# Binder swaps against the RNA polymerase omega subunit: a worked study

Target, the omega subunit of an actinomycete RNA polymerase (possibly one domain of it): MSEKLEGIVSPSIDNLLNVVPSKYELVMVASKRARQINEYYSSLQDGSLFNNVGPLVDAYPEEKPLTIALKEIDQSKLQVTPAE
Starting nanobody: QVQLVETGGGLVQPGGSLRLSCAASGFNISEYSIGWARQVPGKGLEWVSYILDGGIVAYQDSVKGRFTISRDNAKSTVYLQMNSLKPEDTAVYYCATGFGFIGRRLAASSWGQGTQVTVSS

This is the structural model for those sequences.
Amino acid sequence: MSEKLEGIVSPSIDNLLNVVPSKYELVMVASKRARQINEYYSSLQDGSLFNNVGPLVDAYPEEKPLTIALKEIDQSKLQVTPAE
Amino acid sequence: QVQLVETGGGLVQPGGSLRLSCAASGFNISEYSIGWARQVPGKGLEWVSYILDGGIVAYQDSVKGRFTISRDNAKSTVYLQMNSLKPEDTAVYYCATGFGFIGRRLAASSWGQGTQVTVSS
Repeated sequence: MSEKLEGIVSPSIDNLLNVVPSKYELVMVASKRARQINEYYSSLQDGSLFNNVGPLVDAYPEEKPLTIALKEIDQSKLQVTPAE
Repeated sequence: QVQLVETGGGLVQPGGSLRLSCAASGFNISEYSIGWARQVPGKGLEWVSYILDGGIVAYQDSVKGRFTISRDNAKSTVYLQMNSLKPEDTAVYYCATGFGFIGRRLAASSWGQGTQVTVSS
């Protein structure tokens, strides 16, 4: 049994499912956050840091954005709302 | 001009409630992530809650279940409903954009002036 998603050191998928009810929802949330984190780092490089929220957990820019997103989900930082 | 203006702070008893407002001008807030951080006396700055994009919101562990963030795009305003307030929630609350950790240091780009929340019996 794998204790983590393929290509990701941690956290494990079993832990992540305690935060979101489905594997599909987990992928959607993680992908959206990874994109936002990547945009945040891009804005830092350009010096135009204004409109994005970067990592909400301890994180370094050399970590893959998807790994950071999964850490946020594992630490229960994120909540999905039904609609905006 | 781009501005973030916080209102709604005050003195409240433990167990009480407050609603903070952050009025944003100069930008379409529906296209940006906006949220709240607080400066706790003696503890430095910590993030509290953020509206991220795509129907995702974030809450710090110490406030989950008690605080609710929301946004009214027509009024360009973000709200933080604070219930079941505790003395530990005493802080200056800031509305902010462009927020995140770099390493273990919290970095931010734009802040409002802050609004004081004091929870004391």

All structures and binding outcomes here are computed predictions, and none has been measured in the laboratory. Residues are numbered sequentially along each chain.

The site on the target combines a helical face, including V29, K32, R33 and L44, with the loop from F50 to L56 and a strand running through L78 and Q79 to T81. In the starting design, the binder's CDR2 lies along that strand, with I56 reaching V29, K32, R33 and L78. CDR3 follows the loop, while Y32 and S33 of CDR1 touch its N51 to V53 stretch. The framework residue D61 forms a salt bridge with the target's K77. The starting design is the first template, and a mutant replaces it only if the model ranks that mutant higher.

1. What happens when S109, late in the binder's CDR3, becomes isoleucine (S109I)? The mutant is less likely to bind, by the model. S109 only grazes the target's L49 and F50, and the mutant has no predicted pose clear enough to show what I109 does. The cause stays open, and the template is unchanged.

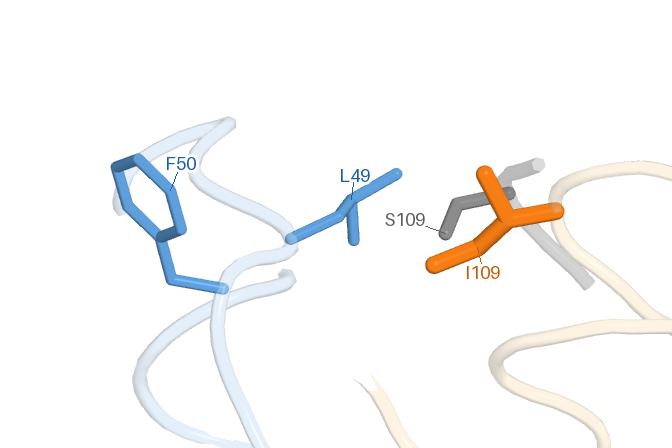
S109I near target residues L49 and F50, with the old side chain in gray, the new one in orange and the target in blue. In every panel, a dashed line is a polar contact in that particular model; a bond that most other predictions lack is treated as absent in the text.

2. Does a four-part swap, Y59R/G98K/I102L/G103R, in CDR2 and CDR3 change the picture? Predicted affinity stays about the same, so the template stands. R59 keeps the backbone pairing with the target's K77 and trades contact with Q79 for a side-chain H-bond to the backbone of S76. K98, like G98, sits at the edge of the F50 loop. L102 loses I102's contact with L44, and R103 loses G103's backbone pairing with A59. Gains and losses may roughly cancel, but the swaps cannot be separated.

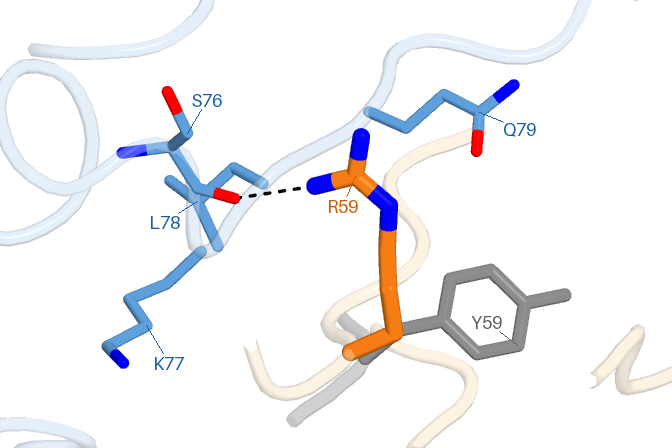
Y59R near target residues S76, K77, L78 and Q79.

3. How does the template take S33E/G54D/I56V/T97K, spread over all three CDRs? By the model, this mutant is less likely to bind. Before the change, S33 rests against the target's N52 and V53, G54 makes a backbone H-bond to K32, I56 packs among V29, K32, R33 and L78, and T97 lies near F50. No trustworthy pose emerges afterwards, so the contacts cannot say which swap matters. The template stays.

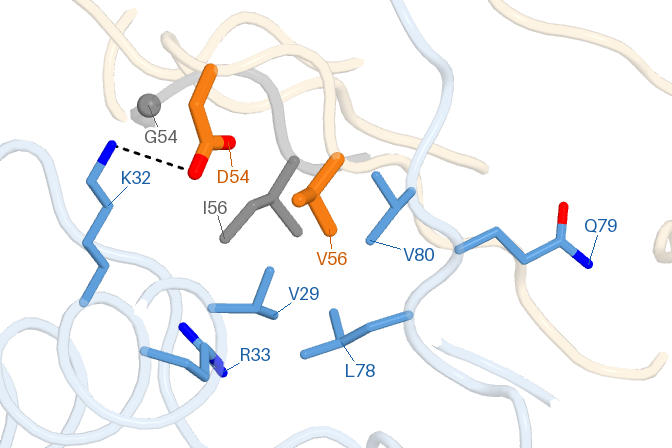
I56V and G54D near target residues V29, K32, R33, L78, Q79 and V80.

4. What if G55, in CDR2 beside the target's T81, becomes arginine (G55R)? Predicted affinity increases, and G55R joins the template. Both of G55's backbone H-bonds with T81 survive. The new side chain adds a salt bridge with E25, contact with V80 and A83, and an H-bond to the backbone of T81. W47, D53 and G54 each lose an H-bond, but the pairing of opposite charges with E25 probably helps outweigh that.

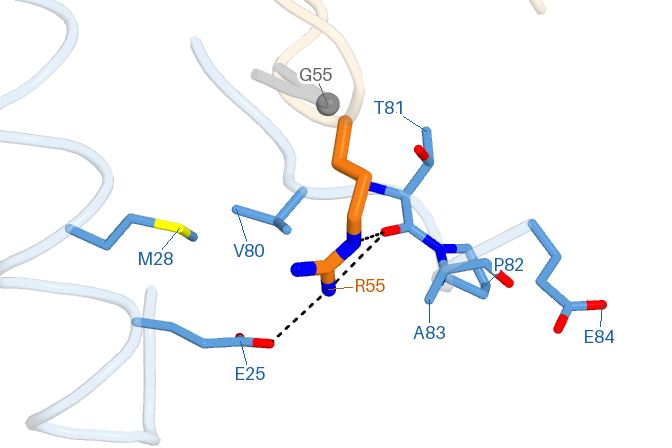
G55R near target residues E25, M28, V80, T81, P82, A83 and E84.

5. Can proline replace the aromatic F101 in CDR3 (F101P)? The mutant is more likely to bind, by the model, and becomes the template. Residue 101 keeps its backbone H-bond to the target's Y40, and P101 also packs against Y40 and P55. Nearby, G100 gains a backbone H-bond to Y40 and I102 reaches F50, though the R55 salt bridge with E25 is missing from this pose. Proline's compact, nonpolar side chain probably suits this spot.

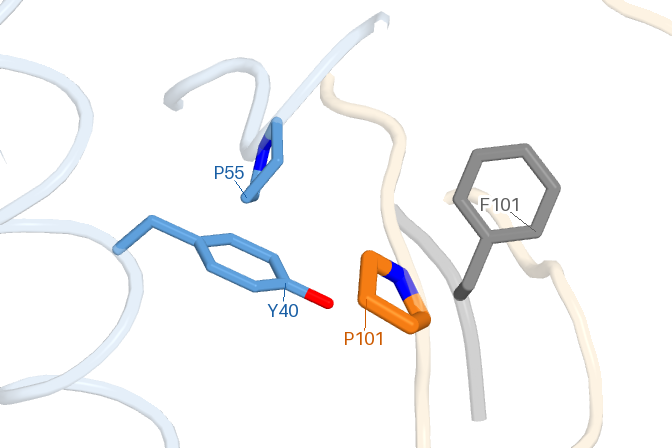
F101P near target residues Y40 and P55.

6. Would a large aromatic at G98, in CDR3 beside the F50 loop, add useful contact (G98Y)? The model says no: predicted affinity decreases, and the template stays. G98 merely skims F50, N51 and N52, whereas Y98 packs against Y40, L49, N51 and N52. Yet S33 loses its H-bond to Q36, and F99 loses its backbone pairings with N52 and G54. The bulk probably costs more in neighboring contacts than it earns.

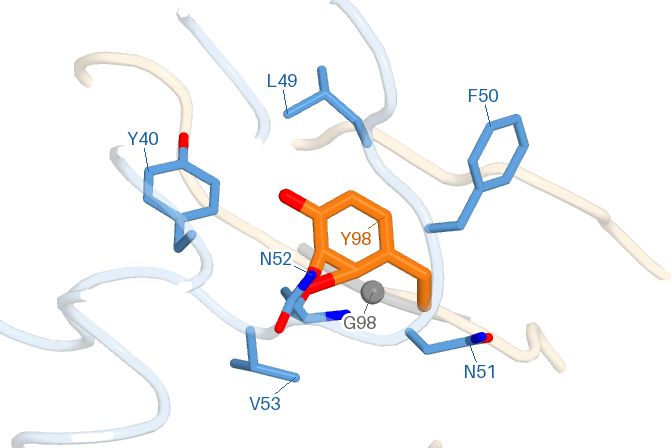
G98Y near target residues Y40, L49, F50, N51, N52 and V53.

7. What does tyrosine do in place of L52, a CDR2 residue facing the target's helix (L52Y)? This mutant is far less likely to bind, by the model, so the template is kept. L52 packs against R33 and V53 and makes a backbone H-bond to Q36. Y52 shifts to K32 and Q36 and loses that H-bond, while R55 loses contact with V80 and I102 with F50. A larger, more polar side chain probably fits this place poorly, even though Y50 gains contact with L56 and P101 with G54.

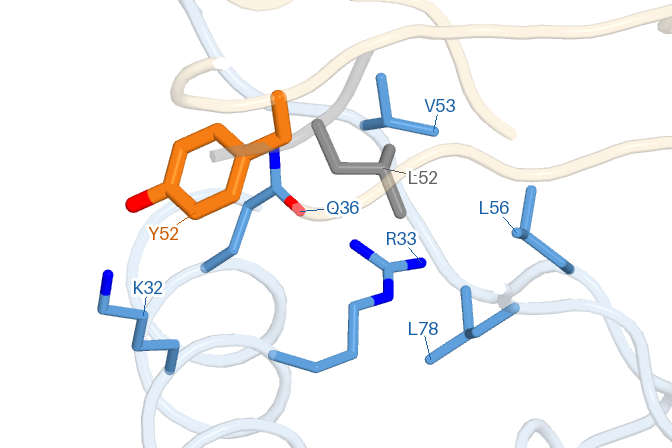
L52Y near target residues K32, R33, Q36, V53, L56 and L78.

8. Is the combined swap S33G/F99Y/P101A/S109G, across CDR1 and CDR3, tolerated? Predicted affinity is essentially unchanged, and the template stays. G33 gives up the H-bond to the target's Q36, A101 only brushes Y40, and G109 loses S109's H-bond to the backbone of F50. Against this, Y99 keeps F99's backbone pairings with N52 and G54 and adds contact with L56, and R55 regains its salt bridge with E25. These changes may offset one another.

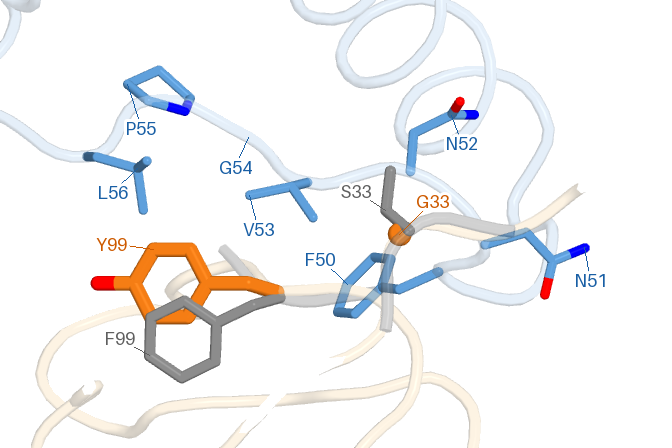
F99Y and S33G near target residues F50, N51, N52, V53, G54, P55 and L56.

9. What follows from S33E/R55G/P101F/A108I, which returns positions 55 and 101 to their starting residues? By the model, the mutant is far less likely to bind, and the template stands. G55 retains two backbone H-bonds with the target's T81 but loses the arginine's contacts with V80, T81, P82 and A83. F101 keeps only its backbone H-bond to Y40. E33 gains contacts with Q36, N52 and V53, while I108 has none that persist. Losing the long arginine side chain probably contributes, though four swaps came together.

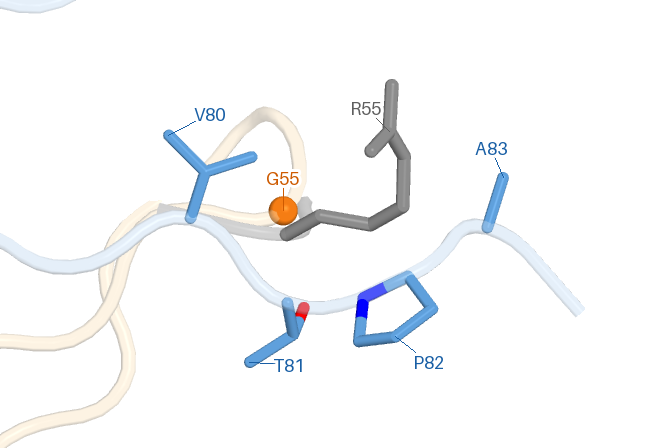
R55G near target residues V80, T81, P82 and A83.

10. How does Y32Q/S33P/L106V/A108M, two swaps in CDR1 and two in CDR3, fare? Predicted affinity increases, and all four enter the template. Q32 has a weaker hold on the target's N51 than Y32, while P33 exchanges an H-bond to Q36 for packing against N52 and V53. Position 106 has no steady contact before or after, and 108 remains at the fringe of F50. The R55 salt bridge with E25 returns. The nonpolar contact of P33 with V53 may help, but no single swap can take the credit.

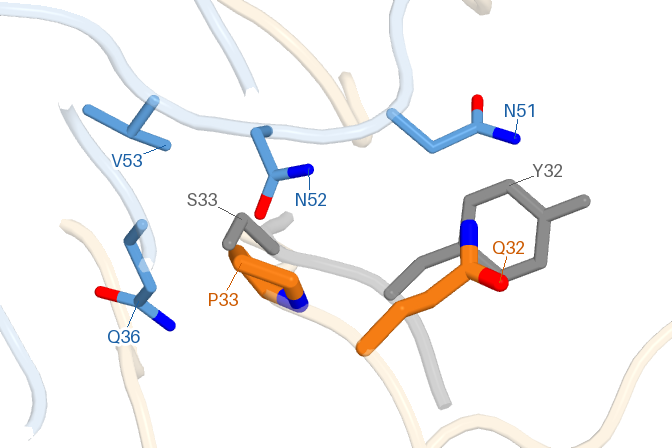
S33P and Y32Q near target residues Q36, N51, N52 and V53.

11. Could a small polar residue serve at A58, in CDR2 near the target's K77 (A58S)? The model makes this mutant far less likely to bind, so the template remains. A58 lies lightly against L56, K77 and L78. S58 gains a side-chain H-bond to the backbone of K77, but F... the neighboring Y59 loses its backbone pairing with K77, and W47 loses contact with L56 and K77. The one new H-bond probably does not repay those losses.

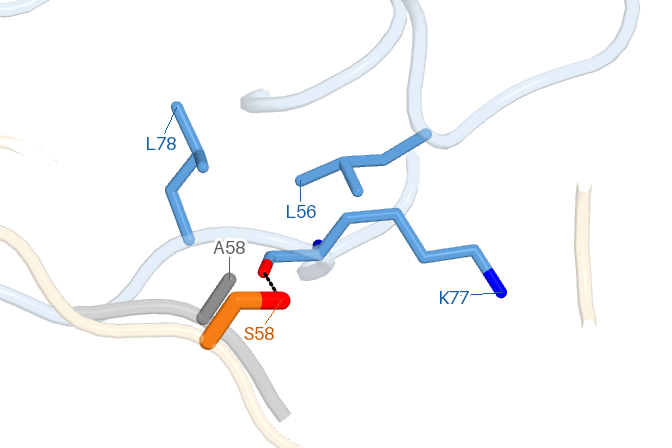
A58S near target residues L56, K77 and L78.

12. Does L52Y do any better alongside two nonpolar swaps in CDR3, as L52Y/P101V/S109L? The mutant is far less likely to bind, by the model, and the template holds. It starts with L52 against the target's R33 and V53, P101 against Y40 and P55, and S109 against F50. No clear pose follows, so the contacts explain nothing directly. L52Y alone had a similar predicted effect and probably contributes; the other two remain unresolved.

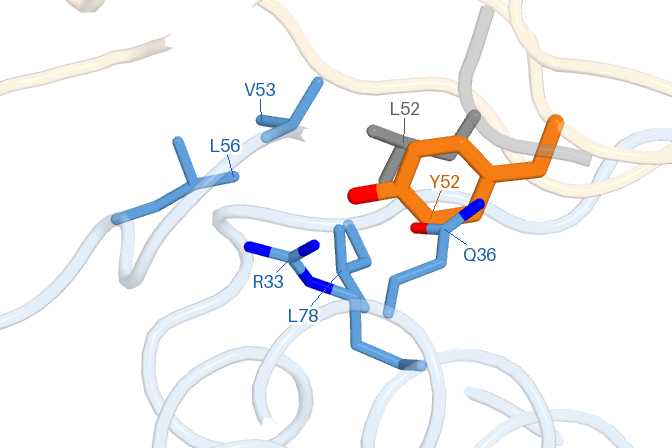
L52Y near target residues R33, Q36, V53, L56 and L78.

13. Is the aromatic ring of Y50, in CDR2, needed against the target's V53 (Y50L)? Predicted affinity decreases without it, and the template stays. Y50 packs on V53, while L50 only skims V53 and L56. F99 also loses its backbone pairing with G54, and G100 and P101 lose their backbone H-bonds to Y40. K64 gains contacts with Q75 and S76, but the smaller side chain probably covers V53 less well.

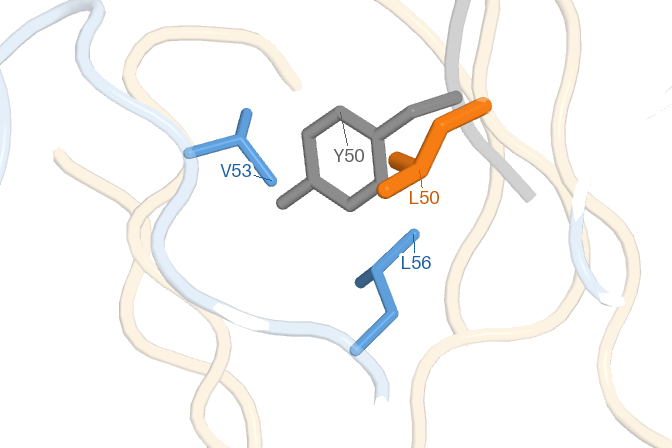
Y50L near target residues V53 and L56.

14. What does N28T/G54P/Y59F do, with one swap in CDR1 and two in CDR2? This mutant is more likely to bind, by the model, and all three swaps join the template. Position 28 has no steady target contact either way. P54 gains a backbone H-bond to the target's T81, and F59 keeps Y59's pairing with K77 and its contact with Q79. R55 and I56 now reach M28, and I56 also touches L78, though R55 leaves V80. The added nonpolar contact probably helps, but the swaps' shares are unknown.

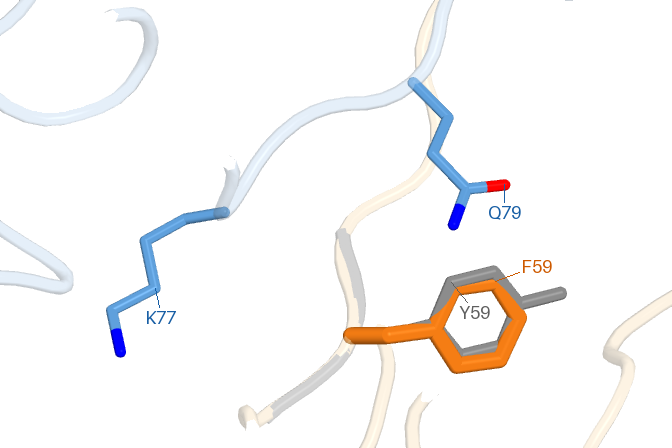
Y59F near target residues K77 and Q79.

15. Can asparagine improve on G100, in CDR3 beside the target's Y40 (G100N)? Predicted affinity barely moves, and the template is kept. G100's backbone H-bond to Y40 gives way to a side-chain H-bond, with added packing against Y40 and L49. F99 gains V53 and L56, but P101 loses its backbone H-bond to Y40 and S109 its H-bond to the backbone of F50. The exchange looks roughly even.

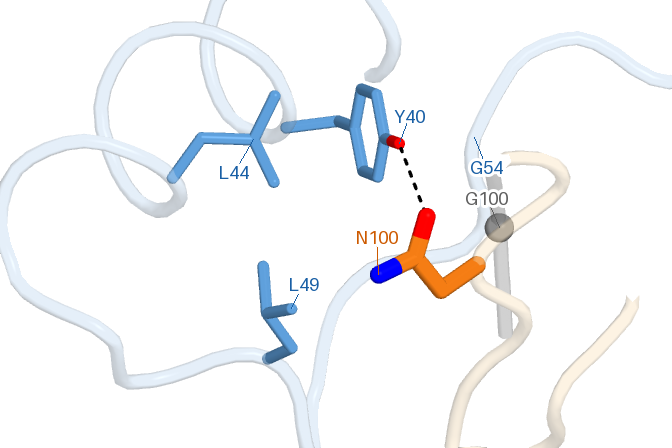
G100N near target residues Y40, L44, L49 and G54.

16. Can lysine stand in for R55 when other contacts change too, as in D53S/R55K/P101N/I102R? The mutant is less likely to bind, by the model, so the template stays. S53 loses D53's salt bridge with the target's K32. K55 keeps one backbone pairing with T81 but loses the salt bridge with E25 and contacts with M28, T81 and A83. N101 gives up Y40 for an H-bond to the backbone of P55, and R102 loses L44. Losing two charge pairs probably hurts, though the swaps' effects are mixed.

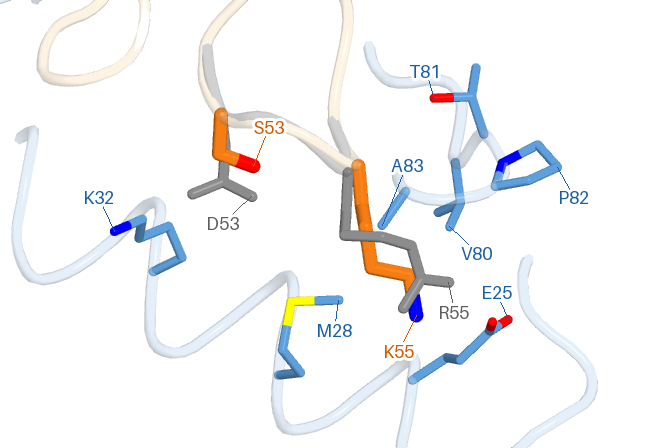
R55K and D53S near target residues E25, M28, K32, V80, T81, P82 and A83.

17. What if four positions go back to their starting residues, as Q32Y/R55G/F59Y/P101F? Predicted affinity decreases greatly, and the template stands. Y32 still meets the target's N51, and Y59 makes the same contacts as F59. G55, however, keeps only a backbone pairing with T81, and F101 loses its packing against Y40 and P55. P54 also loses its H-bond to T81, and I56 its contact with M28. The losses at 55 and 101 probably matter most, but they are not separated here.

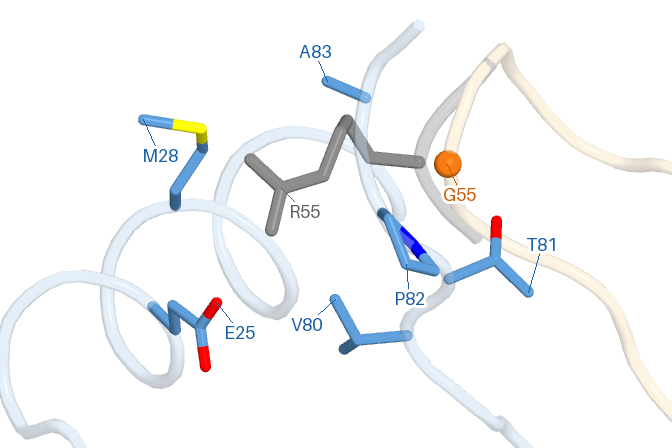
R55G near target residues E25, M28, V80, T81, P82 and A83.

18. How does the template respond to L52N/R55Y/A58Y/F99N, which alters CDR2 and CDR3 together? By the model, the mutant is far less likely to bind, and the template is retained. At stake are L52's contacts with the target's R33 and V53, R55's with E25 and T81, A58's light touch near K77, and F99's backbone pairings with N52 and G54. With no reliable pose, their individual effects cannot be told apart.

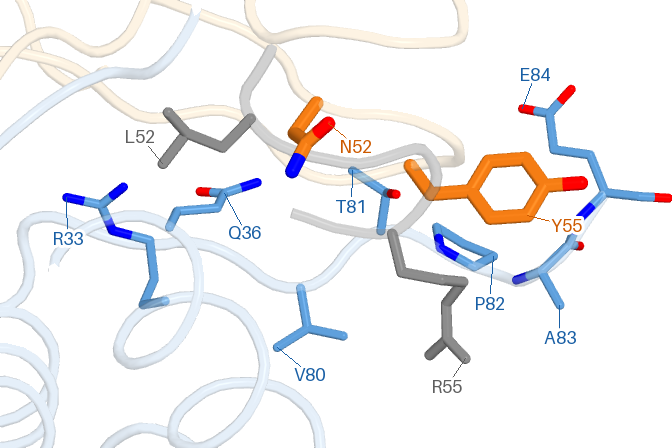
R55Y and L52N laid onto the earlier design's pose, near target residues R33, Q36, V80, T81, P82, A83 and E84.

The best design is therefore the template set by N28T/G54P/Y59F, which also carries G55R, F101P and Y32Q/S33P/L106V/A108M. By the model, it is far more likely to bind than the starting nanobody.

Final nanobody: QVQLVETGGGLVQPGGSLRLSCAASGFTISEQPIGWARQVPGKGLEWVSYILDPRIVAFQDSVKGRFTISRDNAKSTVYLQMNSLKPEDTAVYYCATGFGPIGRRVAMSSWGQGTQVTVSS

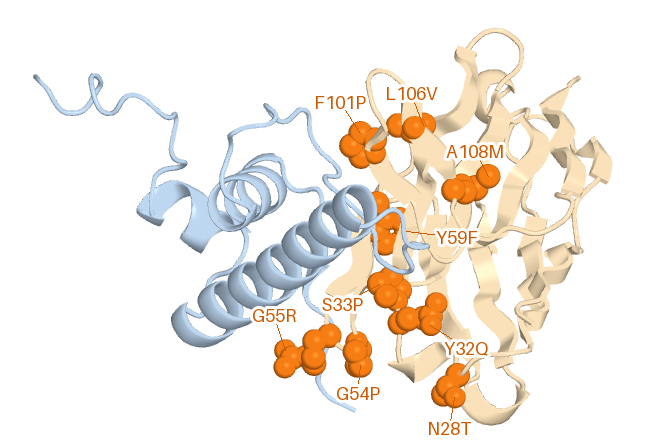
The whole final complex, with the target in pale blue, the binder in pale orange and the side chains that differ from the start as orange spheres.

What does this target want from a binder? The predictions favor a CDR2 that pairs along the strand from K77 to T81 while its side chains reach the helix. Position 55 favors arginine, which can meet E25 and T81; glycine, lysine and tyrosine all accompany lower rankings, though the last two were tried only in groups. Position 52 favors leucine over tyrosine, and position 50 favors tyrosine over leucine. Position 58 favors small, nonpolar alanine over serine. An acidic D53 opposite K32 looks useful but was never tested alone.

In CDR3, proline suits position 101 better than phenylalanine, although alanine was tolerated within a group. The predictions advise against tyrosine at 98 and isoleucine at 109. More broadly, they caution against adding bulk or a single new H-bond where neighboring backbone contacts may be lost in exchange.